# Mutations at an antibody interface with ABC-three component system middle component 6

The target is ABC-three component system middle component 6 from Vibrionaceae, possibly a single domain of it: MYKLIETSENIEYSLPVIGANIITIIKSSKKRMTVYELLNKISKNHPSYGENRVMQSLVFLYAINAIDLKEPYIEVSDDN

The starting binder is an antibody Fv: VH: QITLKESGPTLVKPTQTLTLTCTVSGFPIILLIFHWIRQPPGKALEWLGVIWMSGKKAYNAAFMSRLTITKDNSKNQVVLTMNNMDPVDTATYYCARDFYGLGVFDYWGQGTLVTVSS VL: DIQMTQSPSSLSASVGDRVTITCKASQDIYNKLAWYQQKPGKAPKLLIYDASTLQTGVPDRFSGSGYGTDFTFTISSLQPEDIATYFCQQAYDYPLTFGQGTKLEIK

A model of the two together, with the target as the first chain:
Amino acid sequence: MYKLIETSENIEYSLPVIGANIITIIKSSKKRMTVYELLNKISKNHPSYGENRVMQSLVFLYAINAIDLKEPYIEVSDDN
Amino acid sequence: QITLKESGPTLVKPTQTLTLTCTVSGFPIILLIFHWIRQPPGKALEWLGVIWMSGKKAYNAAFMSRLTITKDNSKNQVVLTMNNMDPVDTATYYCARDFYGLGVFDYWGQGTLVTVSS
Amino acid sequence: DIQMTQSPSSLSASVGDRVTITCKASQDIYNKLAWYQQKPGKAPKLLIYDASTLQTGVPDRFSGSGYGTDFTFTISSLQPEDIATYFCQQAYDYPLTFGQGTKLEIK
Repeated sequence: MYKLIETSENIEYSLPVIGANIITIIKSSKKRMTVYELLNKISKNHPSYGENRVMQSLVFLYAINAIDLKEPYIEVSDDN
Repeated sequence: QITLKESGPTLVKPTQTLTLTCTVSGFPIILLIFHWIRQPPGKALEWLGVIWMSGKKAYNAAFMSRLTITKDNSKNQVVLTMNNMDPVDTATYYCARDFYGLGVFDYWGQGTLVTVSS
Repeated sequence: DIQMTQSPSSLSASVGDRVTITCKASQDIYNKLAWYQQKPGKAPKLLIYDASTLQTGVPDRFSGSGYGTDFTFTISSLQPEDIATYFCQQAYDYPLTFGQGTKLEIK
């Protein structure tokens, strides 16, 4: 089970807040993104997040159907 | 903190089927990519195959007729099945995490030596 | 299949020496090459990927260069803990393939 917020940390490091930043990066991209490309981009924009927390947020987004997997790419889910 | 551990039989007779389980701890495998790689004693590493996030697979053509890779997201396990084992299949078998689709391996299990002998 | 030819097969050097290992691919793999360190009885450890990018936590005395078919791995100043076998691996096309390794020893 993954925590949404660590007990000793600022809410800006919570999985939903990191998840919102992930969504913004994917939506603002002109090209389809892989997990590797996303990790590179978010590490430049938010170097304090760390790989593990970003990946936990990505798993969270996938679990709530906010993102789709079109391997090797990840995409924001389409509401059709 | 992610750790991988291979488990299964260490001795297999010729023609038997080998099943190895890679148990992953410290992170869910649902958005991770895993490979199986083996190393015959004193020889180079040999890539066996990959299972992607979606469960899509690719196998080394040299082994694909007798090789199956599966995963169980609920158990956090990746499983290798290899039919019709032969003494030349004696090797240390590794599971390894793909570095986010780059085809390089940033985490490896400790490996398990499988000996195929009468 | 893409063949990876690594040289030398073994190498003996002194602490503080600069060590160079080469790897040649049988076809263009662009920058899709990795270098691993393997100590006896242990799994390989990733040092370098994309030919020249240092993996997190790897000392900066390790470096890589190359593009296309010819690649070089360098240890700028050999340390006692660097005794190991070193492998290249192409990550361009399946099946993924490895060099046969260079066994590095300290004099």

Every structure and binding outcome described here comes from computation rather than measurement. Binder residues carry H: (heavy chain) or L: (light chain) and are numbered sequentially along each chain; unprefixed residues belong to the target.

The site is largely helical. In CDR-H1, H:Phe27, H:Pro28, H:Ile30 and H:Leu31 cover a mostly nonpolar surface of Met55, Gln56, Leu58, Val59 and Tyr62. CDR-H2 meets Val35, Leu69 and Glu71. In CDR-H3, H:Phe99, H:Tyr100 and H:Leu102 gather around Tyr36, while H:Arg97 forms a salt bridge with Glu51.

## CDR-H3 and the surface around Tyr36

Grafting H:Met53Tyr and H:Tyr100Phe onto the starting design, the first incumbent, loosens its predicted grip. H:Tyr100 originally lies against Val35, Tyr36, Leu39, Glu51 and Met55 and hydrogen-bonds to Glu51, while H:Met53 contacts Val35, Leu69 and Glu71. The mutant cannot be placed reliably, so the missing hydroxyl at H:100 and the rigid ring at H:53 are only possible causes.

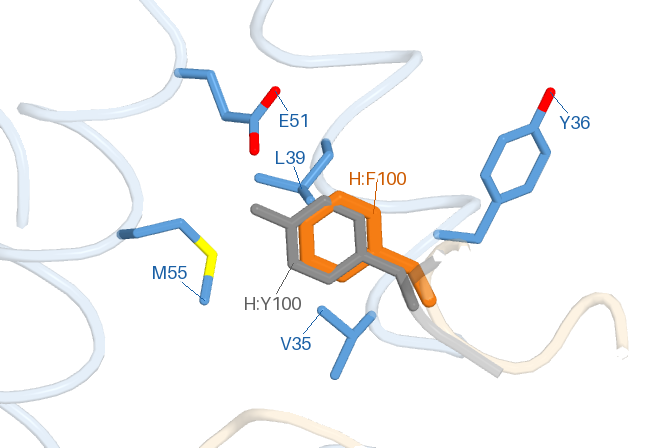
H:Tyr100Phe beside Val35, Tyr36, Leu39, Glu51 and Met55, with the old side chain gray, the new one orange and target residues blue. In every panel, a dashed line is a polar contact in that particular model; the text follows the consensus of the predictions, so the two can differ.

The next mutant carries H:Leu102Asp and L:Tyr49Ile, and predicted binding is greatly diminished. In the incumbent, H:Leu102 rests on Tyr36, which the framework residue L:Tyr49 grazes. No dependable pose emerges, but a carboxylate is plausibly a poor substitute for leucine against an aromatic ring.

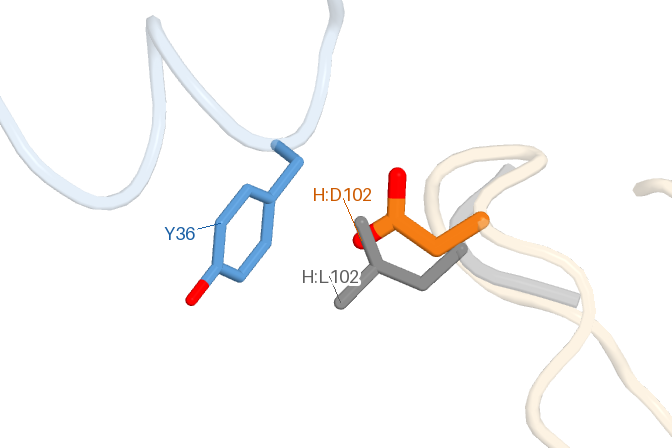
H:Leu102Asp near Tyr36, with the mutant laid onto the incumbent's pose.

Swapping in H:Phe27Ser and H:Tyr100Glu leaves a far weaker predicted binder. The mutations remove the ring covering Met55, Gln56 and Val59 and the ring beside Glu51. The new contacts are uncertain, though glutamate may add repulsion from Glu51 to the loss of packing.

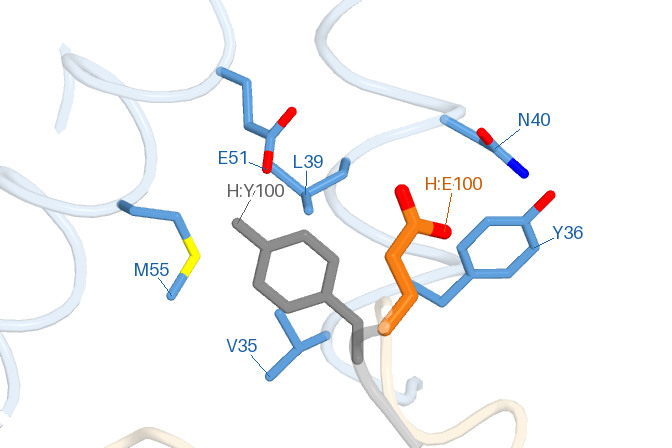
H:Tyr100Glu laid onto the incumbent's pose, near Val35, Tyr36, Leu39, Glu51 and Met55.

The outcome of H:Phe27Thr with H:Tyr100Met is a large loss in modelled engagement. The same rings are removed, now without adding charge, and the pose is again unresolved. This suggests that aromatic bulk or the tyrosine's hydrogen bond matters.

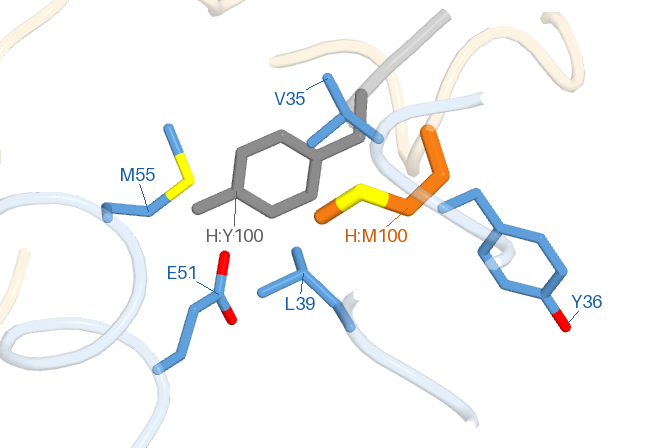
H:Tyr100Met among Val35, Tyr36, Leu39, Glu51 and Met55.

For H:Met53Trp with H:Leu102Trp, computed binding decreases sharply. Indoles replace the methionine against Val35, Leu69 and Glu71 and the leucine against Tyr36. Either site may lack room, although there is no trustworthy pose to confirm crowding.

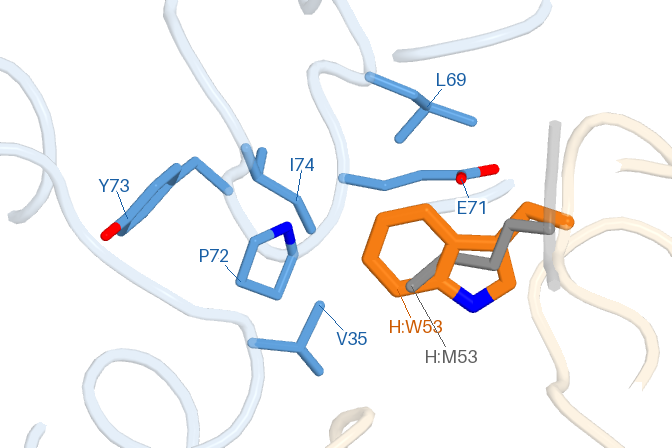
H:Met53Trp near Val35, Leu69 and the stretch from Glu71 to Ile74.

Adding H:Gly103Arg in CDR-H3 and L:Asp93Ser in CDR-L3 improves the predicted grip, and this mutant becomes the incumbent. Neither position touches the target steadily before or after, so contacts do not explain the gain. A more positive net charge or altered loop flexibility might contribute.

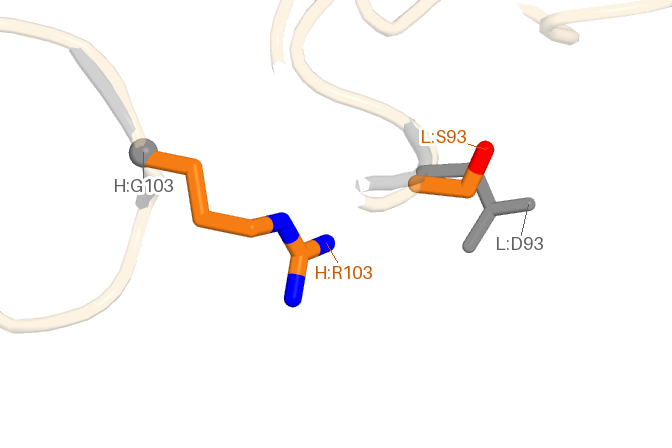
H:Gly103Arg and L:Asp93Ser, with no target residue close enough to draw.

With H:Phe27Tyr and H:Tyr100Ile, predicted binding is severely diminished. The first adds a hydroxyl to the ring that meets Met55, Gln56 and Val59; the second substitutes a branched side chain unable to hydrogen-bond to Glu51. The latter is the more drastic change, but the pose is uncertain and their effects cannot be separated.

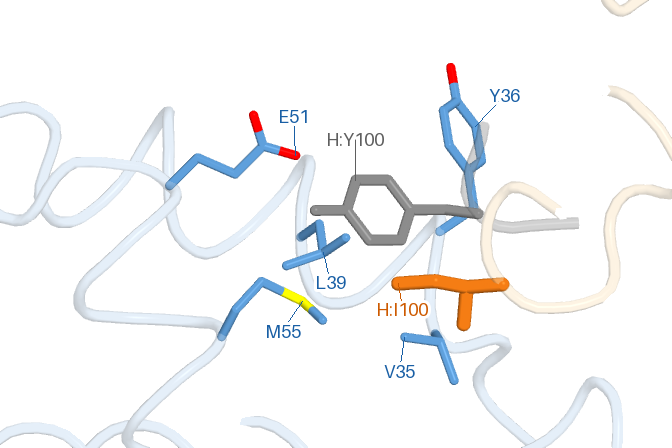
H:Tyr100Ile among Val35, Tyr36, Leu39, Glu51 and Met55.

## CDR-H2 and the Glu71 loop

Swapping in H:Ser54Lys and H:Lys57Thr gives a stronger predicted binder, and both mutations are carried forward. H:Lys54 keeps the backbone hydrogen bond to Glu71 and trades serine's side-chain bond for contact with Leu69, presumably through its aliphatic stem. Position H:57 has no steady target contact in either form, but may contribute indirectly.

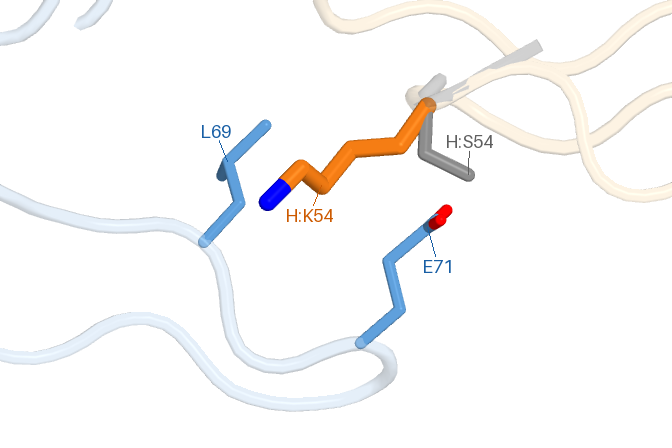
H:Ser54Lys beside Leu69 and Glu71.

The result of H:Trp52Arg with H:Leu102Tyr is a heavy loss in computed engagement. In the incumbent, H:Trp52 only brushes Glu71, and H:Leu102 lies against Tyr36. Arginine could in principle pair with Glu71, yet no reliable pose is found. The tryptophan may support its loop, or H:102 may suit leucine's shape specifically.

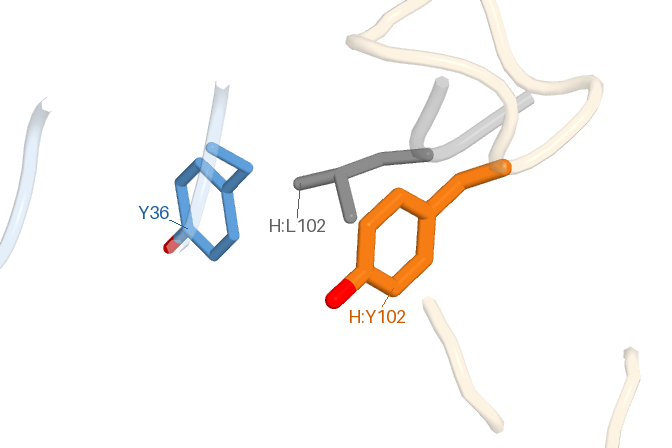
H:Leu102Tyr beside Tyr36.

For H:Trp52Tyr with the reversion H:Lys54Ser, predicted binding decreases. H:Tyr52 meets Glu71 more fully than tryptophan does, and H:Ser54 regains its side-chain hydrogen bond to Glu71 while giving up Leu69. Extra contact with Glu71 thus appears not to offset what the pair removes.

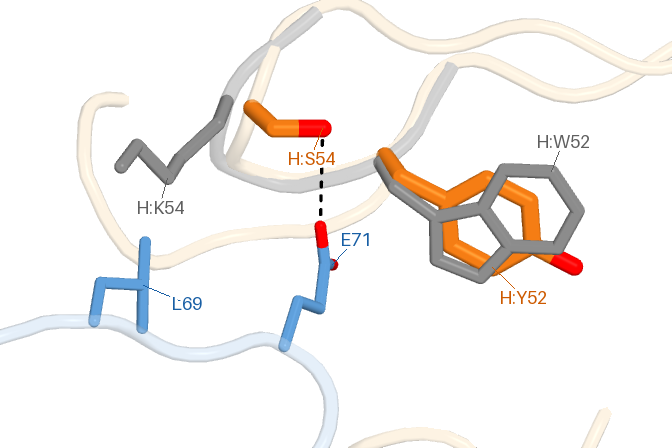
H:Lys54Ser and H:Trp52Tyr beside Leu69 and Glu71.

## CDR-H1 and the helix bearing Val59

Introducing H:Leu31Ile and L:Tyr49His leaves the predicted grip about unchanged, and the incumbent stays. H:Ile31 keeps leucine's contacts with Leu58, Val59, Tyr62 and Leu69 and adds Met55, while L:His49 sits more fully against Tyr36. H:Ile30, however, loses its contact with Val59, so gains and losses may cancel.

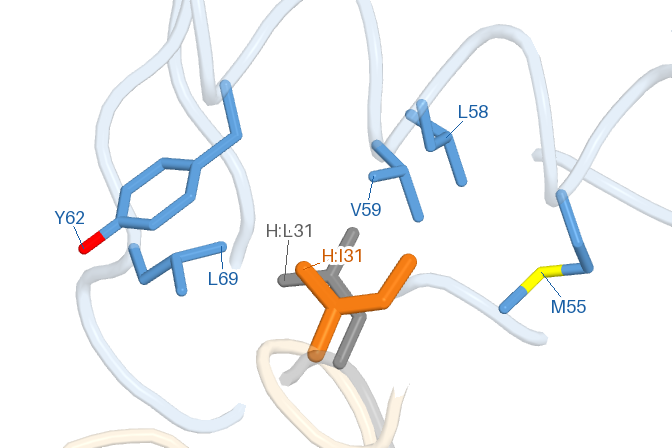
H:Leu31Ile among Met55, Leu58, Val59, Tyr62 and Leu69.

Here H:Phe27Glu and H:Leu31Phe are examined, and modelled binding is greatly reduced. H:Glu27 abandons Met55, Gln56 and Val59 and lies against Glu51, bringing like charges together. H:Phe31 retains leucine's partners and reaches Ile74, but H:Ile30 again loses Val59. Repulsion and lost packing probably outweigh the added reach.

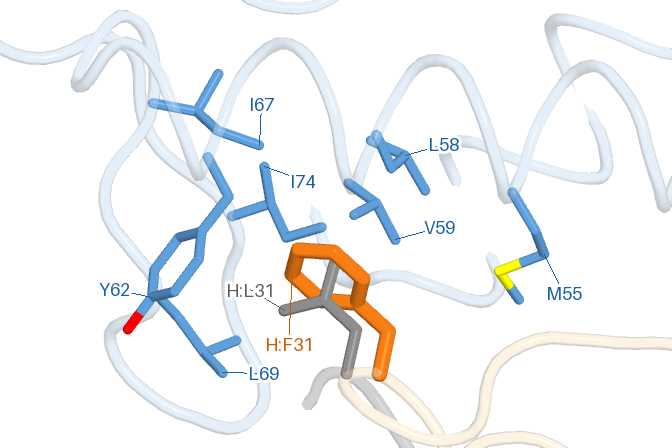
H:Leu31Phe with nearby target residues including Leu58, Val59, Tyr62, Leu69 and Ile74.

Swapping in H:Leu32Tyr and H:Tyr100Asn yields a weaker predicted binder. The pose shifts: H:Tyr32 meets Val35, whereas leucine grazes Met55, and H:Asn100 hydrogen-bonds to Thr34, keeping only Tyr36 of the tyrosine's partners. H:Pro28 and H:Leu31 gain Met55 and H:Met53 gains Pro72, but H:Phe27 loses Gln56 and Val59, and H:Ile30 loses Val59. The rearrangement apparently falls short of replacing the original packing.

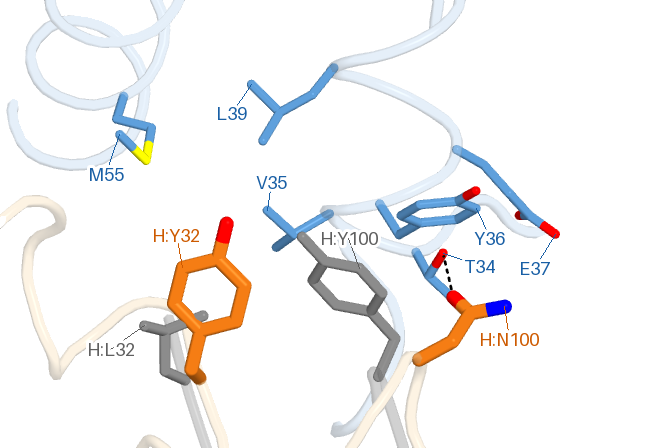
H:Tyr100Asn and H:Leu32Tyr near Thr34, Val35, Tyr36 and Met55, with the incumbent laid onto the mutant's pose.

## The contacts at Glu71 and Tyr36

The outcome of H:Met53Arg with H:Lys54Ser is a loss in predicted engagement. H:Arg53 keeps Leu69, reaches Val35 and forms a salt bridge with Glu71. However, the backbone hydrogen bonds from H:53 and H:54 to Glu71 disappear, and H:Ser54 has no stable contact. The salt bridge may be a poor exchange for that backbone anchoring.

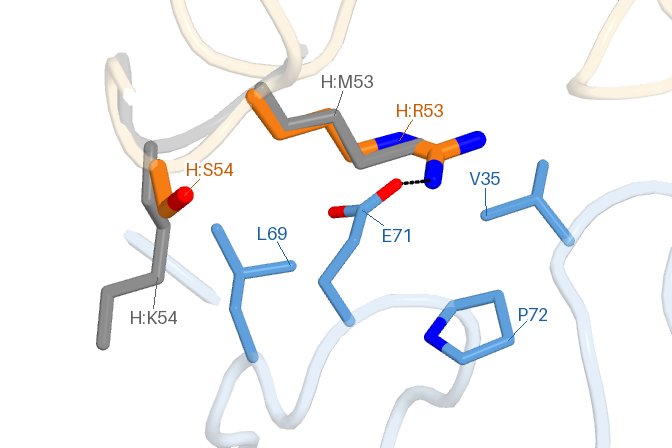
H:Met53Arg and H:Lys54Ser near Val35, Leu69, Glu71 and Pro72.

For H:Lys54Gly with L:Tyr49Arg, computed binding increases, and both mutations are kept. H:Gly54 gives up Leu69 but preserves the backbone hydrogen bond to Glu71, suggesting that a side chain is dispensable here. Where tyrosine makes only glancing contact, L:Arg49 lies against Tyr36 and hydrogen-bonds to it. Its long side chain and flat guanidinium group suit a phenolic ring, although neither mutation is tested alone.

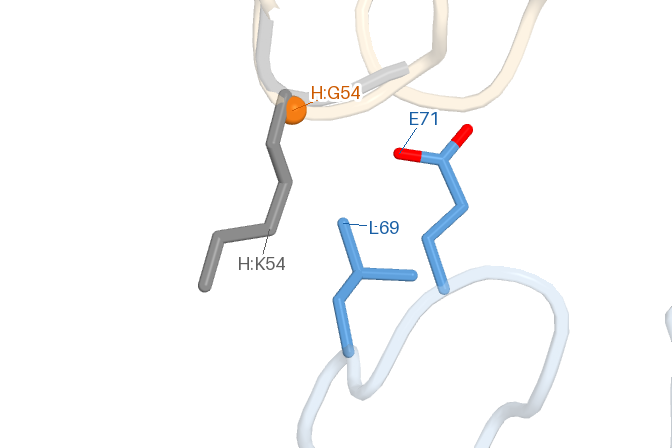
H:Lys54Gly beside Leu69 and Glu71.

## The interface as a whole

The best design overall is this last incumbent: VH: QITLKESGPTLVKPTQTLTLTCTVSGFPIILLIFHWIRQPPGKALEWLGVIWMGGKTAYNAAFMSRLTITKDNSKNQVVLTMNNMDPVDTATYYCARDFYGLRVFDYWGQGTLVTVSS VL: DIQMTQSPSSLSASVGDRVTITCKASQDIYNKLAWYQQKPGKAPKLLIRDASTLQTGVPDRFSGSGYGTDFTFTISSLQPEDIATYFCQQAYSYPLTFGQGTKLEIK

It differs from the start by H:Ser54Gly, H:Lys57Thr, H:Gly103Arg, L:Tyr49Arg and L:Asp93Ser. Its interface is modelled with confidence, and its predicted binding is far better than the starting design's.

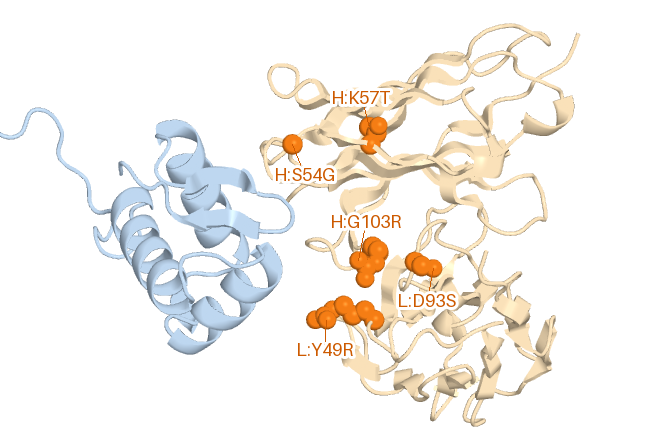
The final complex, with the target pale blue, the binder pale orange and side chains that differ from the start as orange spheres.

The predictions favor keeping the nonpolar core and varying its surroundings. That core has phenylalanine at H:27 and aliphatic residues at H:30 and H:31 along the Val59 helix, tyrosine at H:100 beside Glu51, and H:Phe99 and H:Leu102 against Tyr36. H:Arg97 supplies a complementary charge for Glu51, though it, H:Ile30 and H:Phe99 are never varied. At Glu71, the favored arrangement retains H:Trp52, flexible H:Met53 and the backbone hydrogen bonds, with glycine sufficient at H:54. Arginine at L:49 offers Tyr36 both packing and a hydrogen bond.

The predictions disfavor mutants that replace H:Phe27 or H:Tyr100, put acidic residues at H:27, H:100 or H:102, install aromatic rings at H:53 or H:102, or trade backbone bonds to Glu71 for a salt bridge. Because every mutant carries two mutations, these preferences for individual positions remain inferences.